Target: DivIVA domain-containing protein from Saccharothrix, with the sequence MSFTSHAGKVRDPTLPHAHRVSALKSCVQLYHPLGFQETLEFLRTTAGRFERDENALLAALEVLEQSRAAWQAAVAEYAERRRAEKRAGSRVPREPNPYRPTRWYG

Starting minibinder: MRELRAAIARLSESERRQVRKTLNLLFRRARRSRRPGLSRSRVRALLVMAQGYFRRISRRLGEFGAIVLREFDASPYGESSWQRFFEELRRLFQ

Predicted complex (target, then binder):
Amino acid sequence: MSFTSHAGKVRDPTLPHAHRVSALKSCVQLYHPLGFQETLEFLRTTAGRFERDENALLAALEVLEQSRAAWQAAVAEYAERRRAEKRAGSRVPREPNPYRPTRWYG
Amino acid sequence: MRELRAAIARLSESERRQVRKTLNLLFRRARRSRRPGLSRSRVRALLVMAQGYFRRISRRLGEFGAIVLREFDASPYGESSWQRFFEELRRLFQ
């Protein structure tokens, strides 16, 4: 199931809050730049007690989404630079790929 | 750091306060590590997370976060020098 599908569940007010919190954790499983637990802790610190508070839950998701979008933009920017280098005849990257990590698992 | 100083000059006092708060929080997280030198990829992950938070607050803060990432990526930081990067960045907000 995709990040976007889980985010939809977080935003779905017809679901029990506990299910919406589980959906947030699933989003973090798919995108956790600090590791799973540290990413959750960052979200608790910046957005609040999302386990108990709906506004904190939605704020946490927004923080996570903005971070993911920024990461995706950085990946796309690197890919564009690589294409430009290849068009100029360079087969060896000028920069190592800073985004070719293993998955975002903690 | 020239681009960072220019970006900081454009921030409102409220936005500067938010950056100070976030940097202090990230710095405390880094200091709680049993290993003083977090890996470069882990430090970068913290900056990505902060950038996402900044974009939620304002367009200017999002742009600032992107500049921070570019400056970090352009620098040859080893494990022991990432604290210097954070300290220098925090100093610009004092």

All structures and outcomes described here came from computation, and none was measured in an experiment.

## Variant 1: M49Q

M49, on the binder's third helix, lay against target residues P33, T39, F42 and L43. Changing it to glutamine decreased predicted affinity, and the starting design remained the incumbent. The variant could not be placed reliably on the target. Glutamine is about as long as methionine, so the likely problem was its polar amide in a mostly nonpolar patch.

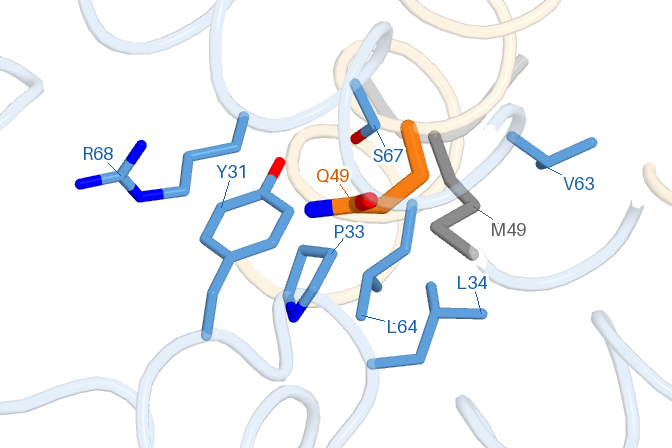
M49Q laid onto the incumbent's pose, with the old side chain in gray, the new one in orange, and target residues including P33, L34, V63 and S67 in blue. Each close-up shows one of several predicted models, with close polar atoms joined by dashes; the text goes by what most predictions agree on, which may be fewer bonds.

## Variant 2: A45K

A45K put lysine one turn earlier on the same helix, where alanine touched the target's P33. Computed binding went down, and the mutation was dropped. No dependable bound arrangement emerged, but a long, charged side chain may have been hard to accommodate where a methyl group had met the target.

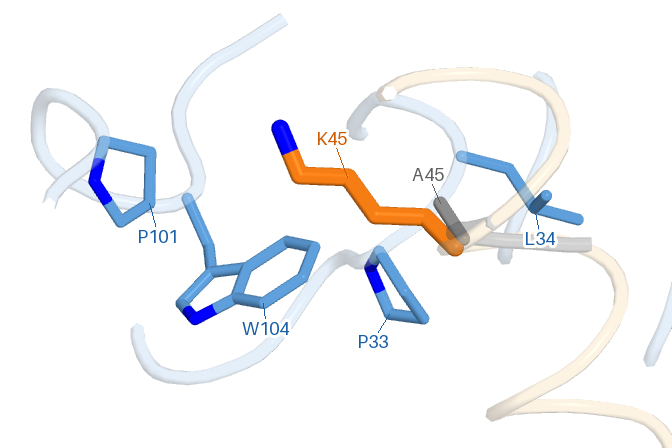
A45K laid onto the incumbent's pose, near target residues P33, L34, P101 and W104.

## Variant 3: L25A+Y53V

L25, on the binder's second helix, contacted target F42 and T45, while Y53, on the third, rested on target T46 and V63. With alanine and valine in their places, predicted affinity increased greatly. This variant became the incumbent, and both mutations were carried forward.

A25 still touched target F42, and V53 reached F42 while keeping the tyrosine's partners. Binder R29 also gained packing against target E38 and F42. Smaller side chains plausibly let both helices settle around the phenylalanine, although the contributions of the two mutations could not be separated.

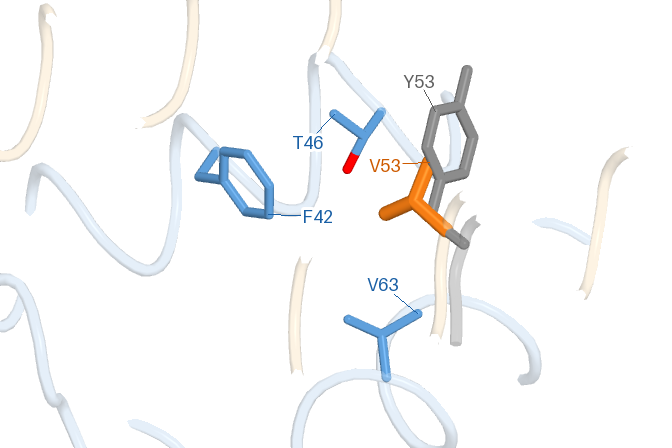
Y53V with target F42, T46 and V63, the earlier binder laid onto the variant's pose.

## Variant 4: A25R+R29M

Both mutations fell on the binder's second helix. A25 touched target F42, and R29 lay along target E38, E41 and F42, with a salt bridge to E38 and a hydrogen bond to T45. The pair decreased predicted affinity and was not kept.

R25 met target T45, while M29 stayed against E38 and F42 without arginine's polar bonds. The binder also shifted, exchanging several contacts along its third helix. Losing the charge pair or restoring bulk at position 25 could each have been responsible.

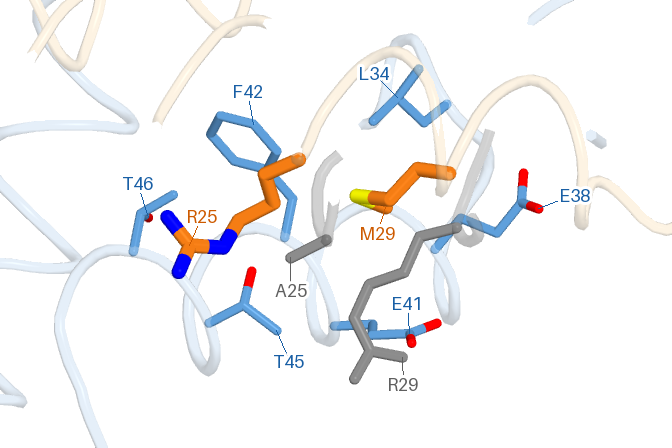
A25R+R29M beside target residues including E38, E41, F42 and T45.

## Variant 5: R42E

R42E reversed a charge on the binder's third helix, where arginine only grazed target P33, W71, W104 and Y105. Computed binding went down, so the arginine stayed. The glutamate rested against target W104, and the contacts did not explain the decline.

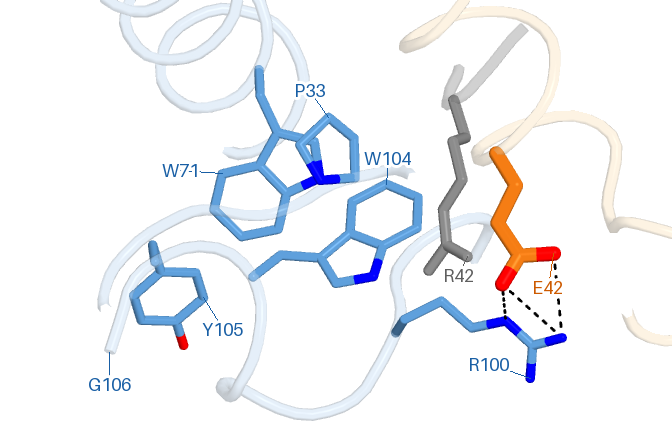
R42E among target residues including P33, W71, R100, W104 and Y105.

## Variant 6: M49L

In the incumbent, M49 was nestled among target P33, L34, F42, V63 and S67. Substituting leucine decreased predicted affinity, and methionine was retained.

L49 held on to target P33, L34 and F42 but no longer reached V63 or S67. The binder moved, gaining some third-helix contacts while its A25 came off target F42 and its R29 lost packing on target E38. Hydrophobicity alone seemed insufficient here: methionine's longer, unbranched chain probably spanned the patch better.

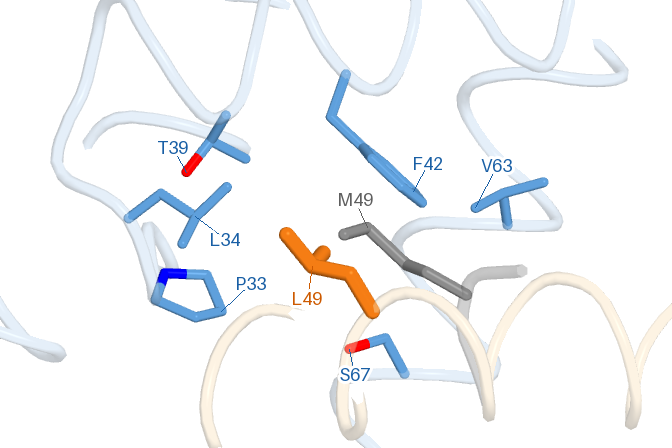
M49L with target residues including P33, L34, F42, V63 and S67.

## Variant 7: A30K+M49I

Lysine replaced binder A30, which just brushed target L34 from the second helix, and isoleucine replaced M49 in the patch around target F42 and V63. Computed binding went down sharply, leaving the incumbent in place. No reliable complex was predicted. Isoleucine branches close to the backbone and may have lacked methionine's reach, while lysine brought a charge near a nonpolar residue. Either could have done the damage.

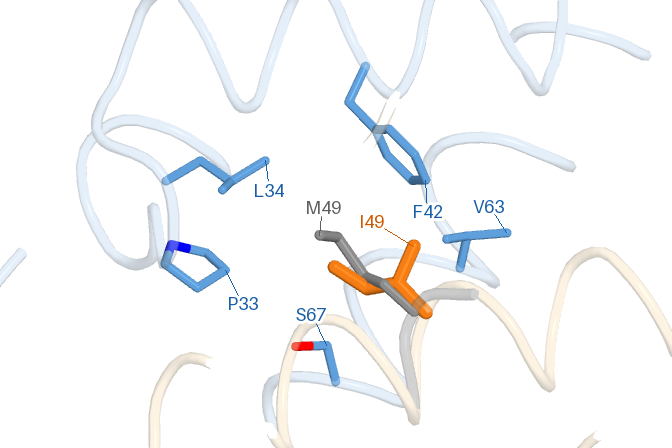
M49I laid onto the incumbent's pose, with target P33, L34, F42, V63 and S67.

## Variant 8: R29Y+R35Q

This variant changed two binder arginines: R29, the salt-bridge partner of target E38, and R35, a loop residue hydrogen-bonded to the backbone of target W104. Predicted affinity decreased, and neither mutation was adopted. Y29 made only glancing contact with target L34 and E38, and Q35 had no lasting partner. The loss of polar bonds at one or both sites was the likely cause.

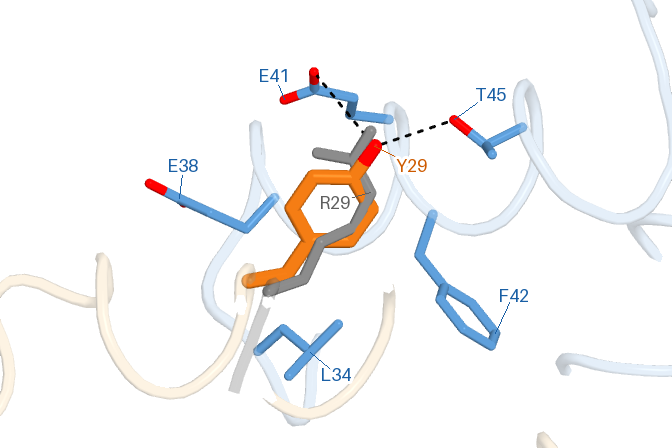
R29Y near target L34, E38, E41, F42 and T45.

## Variant 9: P36A+R56P

The binder's loop residue P36 had no consistent contact with the target, whereas R56, on its third helix, touched target A59 and formed a salt bridge with E62. P36A+R56P brought a large decrease in predicted affinity and was discarded.

Neither new residue engaged the target. Binder S41 gained a hydrogen bond to the backbone of target P98, but binder R29 lost its salt bridge to target E38. Proline removed a charge and may also have distorted the helix, since it lacks a backbone amide hydrogen. An effect of the loop mutation could not be excluded.

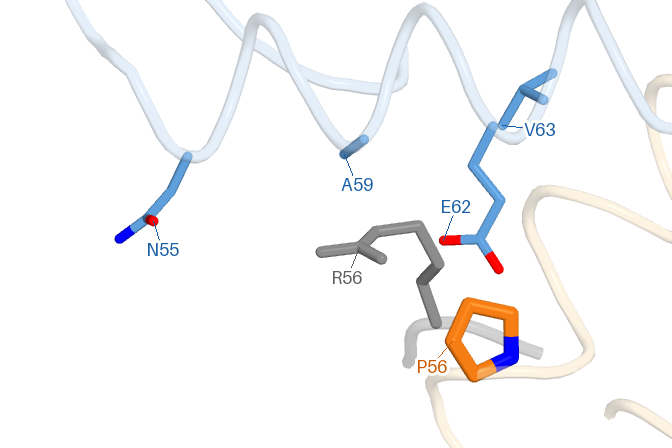
R56P opposite target N55, A59, E62 and V63.

## Variant 10: R29Q+S33Q

Glutamine went in at two second-helix positions of the binder: R29, bonded to target E38 and T45, and S33, hydrogen-bonded to the backbone of target L34. Computed binding went down, and the incumbent stood.

Q33 preserved the hydrogen bond and added packing on L34. Q29 touched target L34 and E41 but formed neither of arginine's bonds. As with methionine and tyrosine, a neutral residue seemed a poor match for this acidic spot, though position 29 was never changed alone.

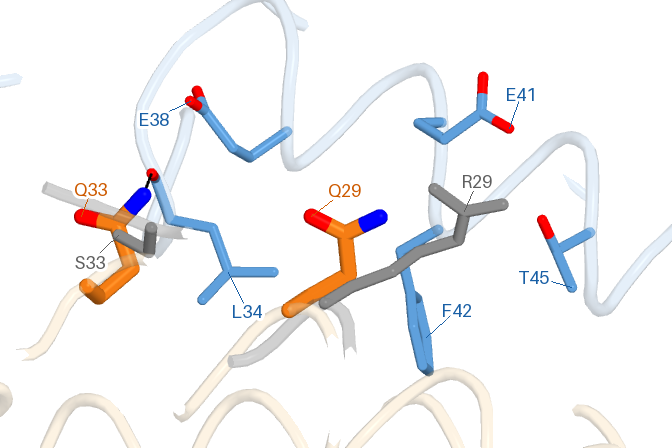
R29Q+S33Q with target L34, E38, E41, F42 and T45.

## Variant 11: R35K+R55L

Before these mutations, binder R35 bonded to the backbone of target W104, and R55, on the binder's third helix, formed a salt bridge with target E62. Predicted affinity decreased steeply, so both arginines were kept.

K35 found no stable contact, and L55 leaned on target Q66 instead. Packing was also lost between binder A25 and target F42, and between binder R29 and target E38. Positive charge alone apparently could not preserve the loop's hydrogen bond, and leucine could not pair with a glutamate. Which loss mattered more was unclear.

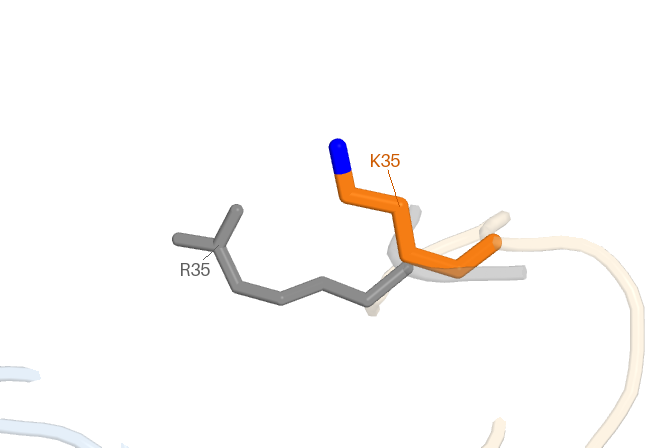
R35K, with the earlier binder laid onto the variant's pose and no target residue near enough to draw.

## Variant 12: S33Y+M49W

Aromatic residues replaced binder S33, which bonded to the backbone of target L34, and binder M49, which stretched from target P33 and L34 to V63 and S67. Computed binding went far down, and the variant was set aside. Its position on the target was too uncertain to assign contacts. Tryptophan may have been too bulky and rigid for methionine's space, and tyrosine could have added crowding.

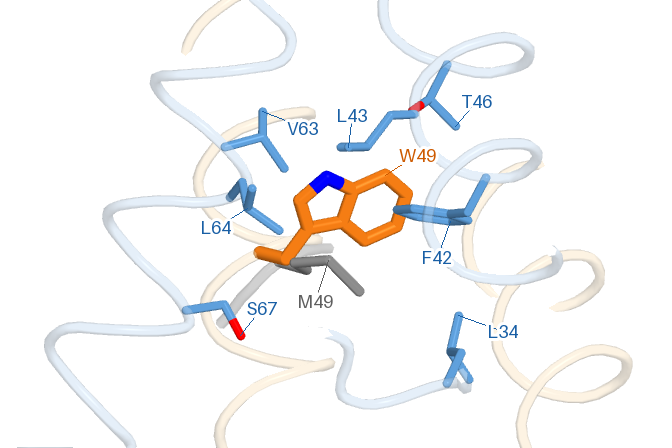
M49W laid onto the incumbent's pose, among target residues including L34, F42, L43, V63 and S67.

## Variant 13: L26D+V48P

L26, on the binder's second helix, covered target L34 and F42, and V48, on the third, sat against target Q66, S67 and A70. Predicted affinity decreased greatly with aspartate and proline there, and neither was carried forward. The prediction gave no trustworthy placement. Burying a carboxylate against nonpolar residues and putting proline inside a contacting helix were both plausible causes.

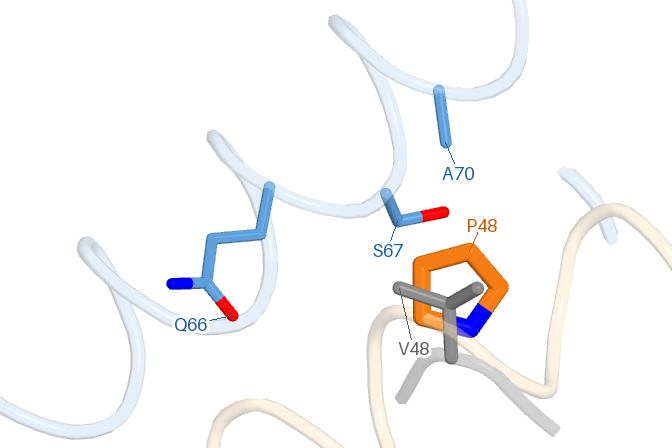
V48P beside target Q66, S67 and A70.

## Variant 14: A30L

A30L enlarged the second-helix alanine that only skimmed target L34. Computed binding went up, making this variant the incumbent, with A30L added to L25A+Y53V.

L30 now packed against target L34, although binder S41 lost its contact with target Y99. The longer side chain probably covered nonpolar surface that alanine had left exposed. The earlier lysine had also offered length, but it carried a charge and came together with M49I.

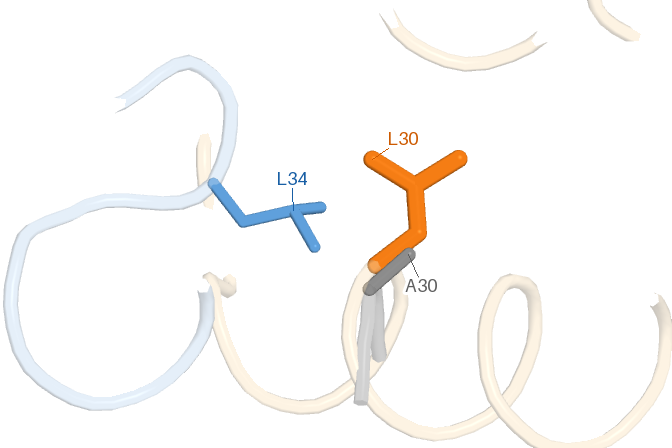
A30L next to target L34.

## Variant 15: T22I

T22, on the binder's second helix, made only marginal contact with target F42 and T46. Isoleucine at this position decreased predicted affinity relative to the new incumbent and was not retained. I22 was just as loosely engaged with those residues, and binder S41 regained target Y99. The contacts offered no clear reason for the decrease.

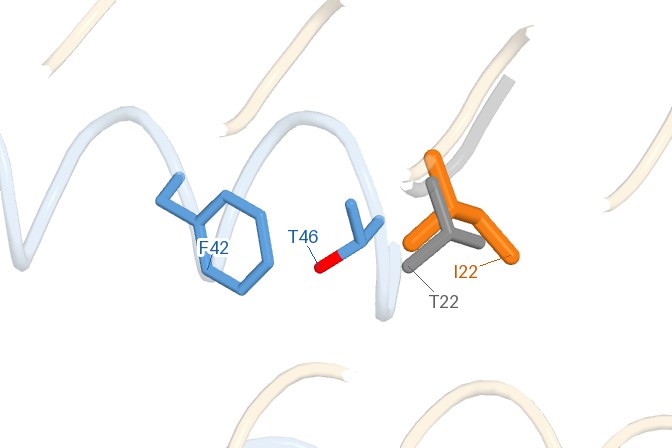
T22I near target F42 and T46.

## Variant 16: T22I+A45I

T22I, at the fringe of target F42 and T46, was combined with isoleucine at binder A45, whose backbone hydrogen-bonded to target S67. Computed binding went down, and the incumbent was unchanged.

I22 now rested on target T46, and I45 met target W71 and Y99 but lacked the bond to S67. Binder M49 gained target L34, while binder R29 lost packing on target E41 and F42, and binder R32 on target E38. The added bulk may have bought new contacts at the expense of the second helix's fit.

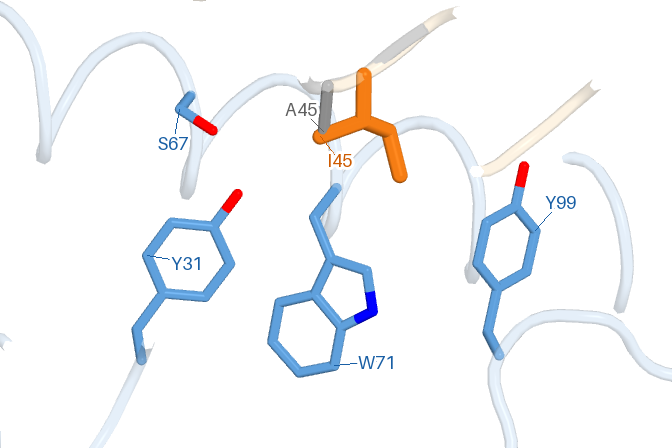
A45I with target Y31, S67, W71 and Y99.

## The final design and what the predictions favored

The best design was variant 14, carrying L25A+A30L+Y53V, with predicted affinity far above that of the start.

Final sequence: MRELRAAIARLSESERRQVRKTLNALFRRLRRSRRPGLSRSRVRALLVMAQGVFRRISRRLGEFGAIVLREFDASPYGESSWQRFFEELRRLFQ

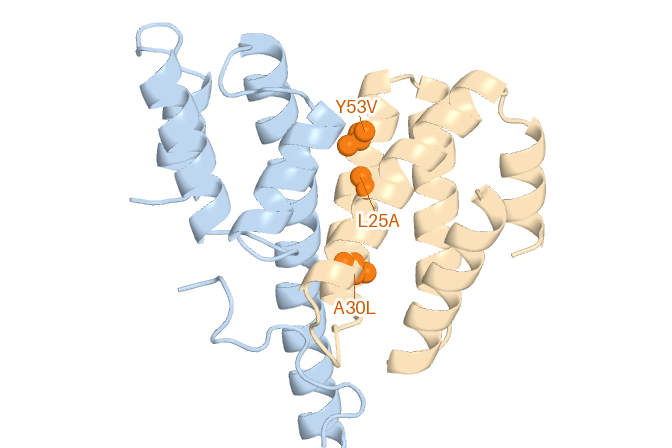
The whole final complex, with the target in pale blue, the binder in pale orange, and the side chains changed by L25A+A30L+Y53V as orange spheres.

The predictions favored well-fitted nonpolar side chains over the target's P33, L34, F42 and V63. Binder A25, L26, L30, L46, M49 and V53 covered this patch, with V48 alongside on target Q66, S67 and A70. Size mattered in both directions: alanine at 25 and valine at 53 were preferred as a pair over larger residues, whereas leucine was preferred over alanine at 30. Every variant that replaced the flexible methionine at 49 had lower computed binding, as did both that enlarged A45.

Around that core, the predictions favored arginines facing the target's acidic residues, with binder R29 and R32 paired to target E38 and binder R56 to target E62. Keeping binder R35, R42 and R55 was also favored, although R42 was the only arginine tested alone. Further contacts, at positions never mutated, joined binder S39 and S41 to target P98, S41 to target W71, and binder Y77 to target E95.

The changes to avoid, by these predictions, were polar or charged groups in the nonpolar patch, branched or aromatic residues at binder position 49, extra bulk at 45, proline in the third helix, and removal of the arginines that bonded to the target. Several of these cautions rested on paired mutations, so the clearest evidence was for leucine at binder position 30, alanine at 45 and methionine at 49.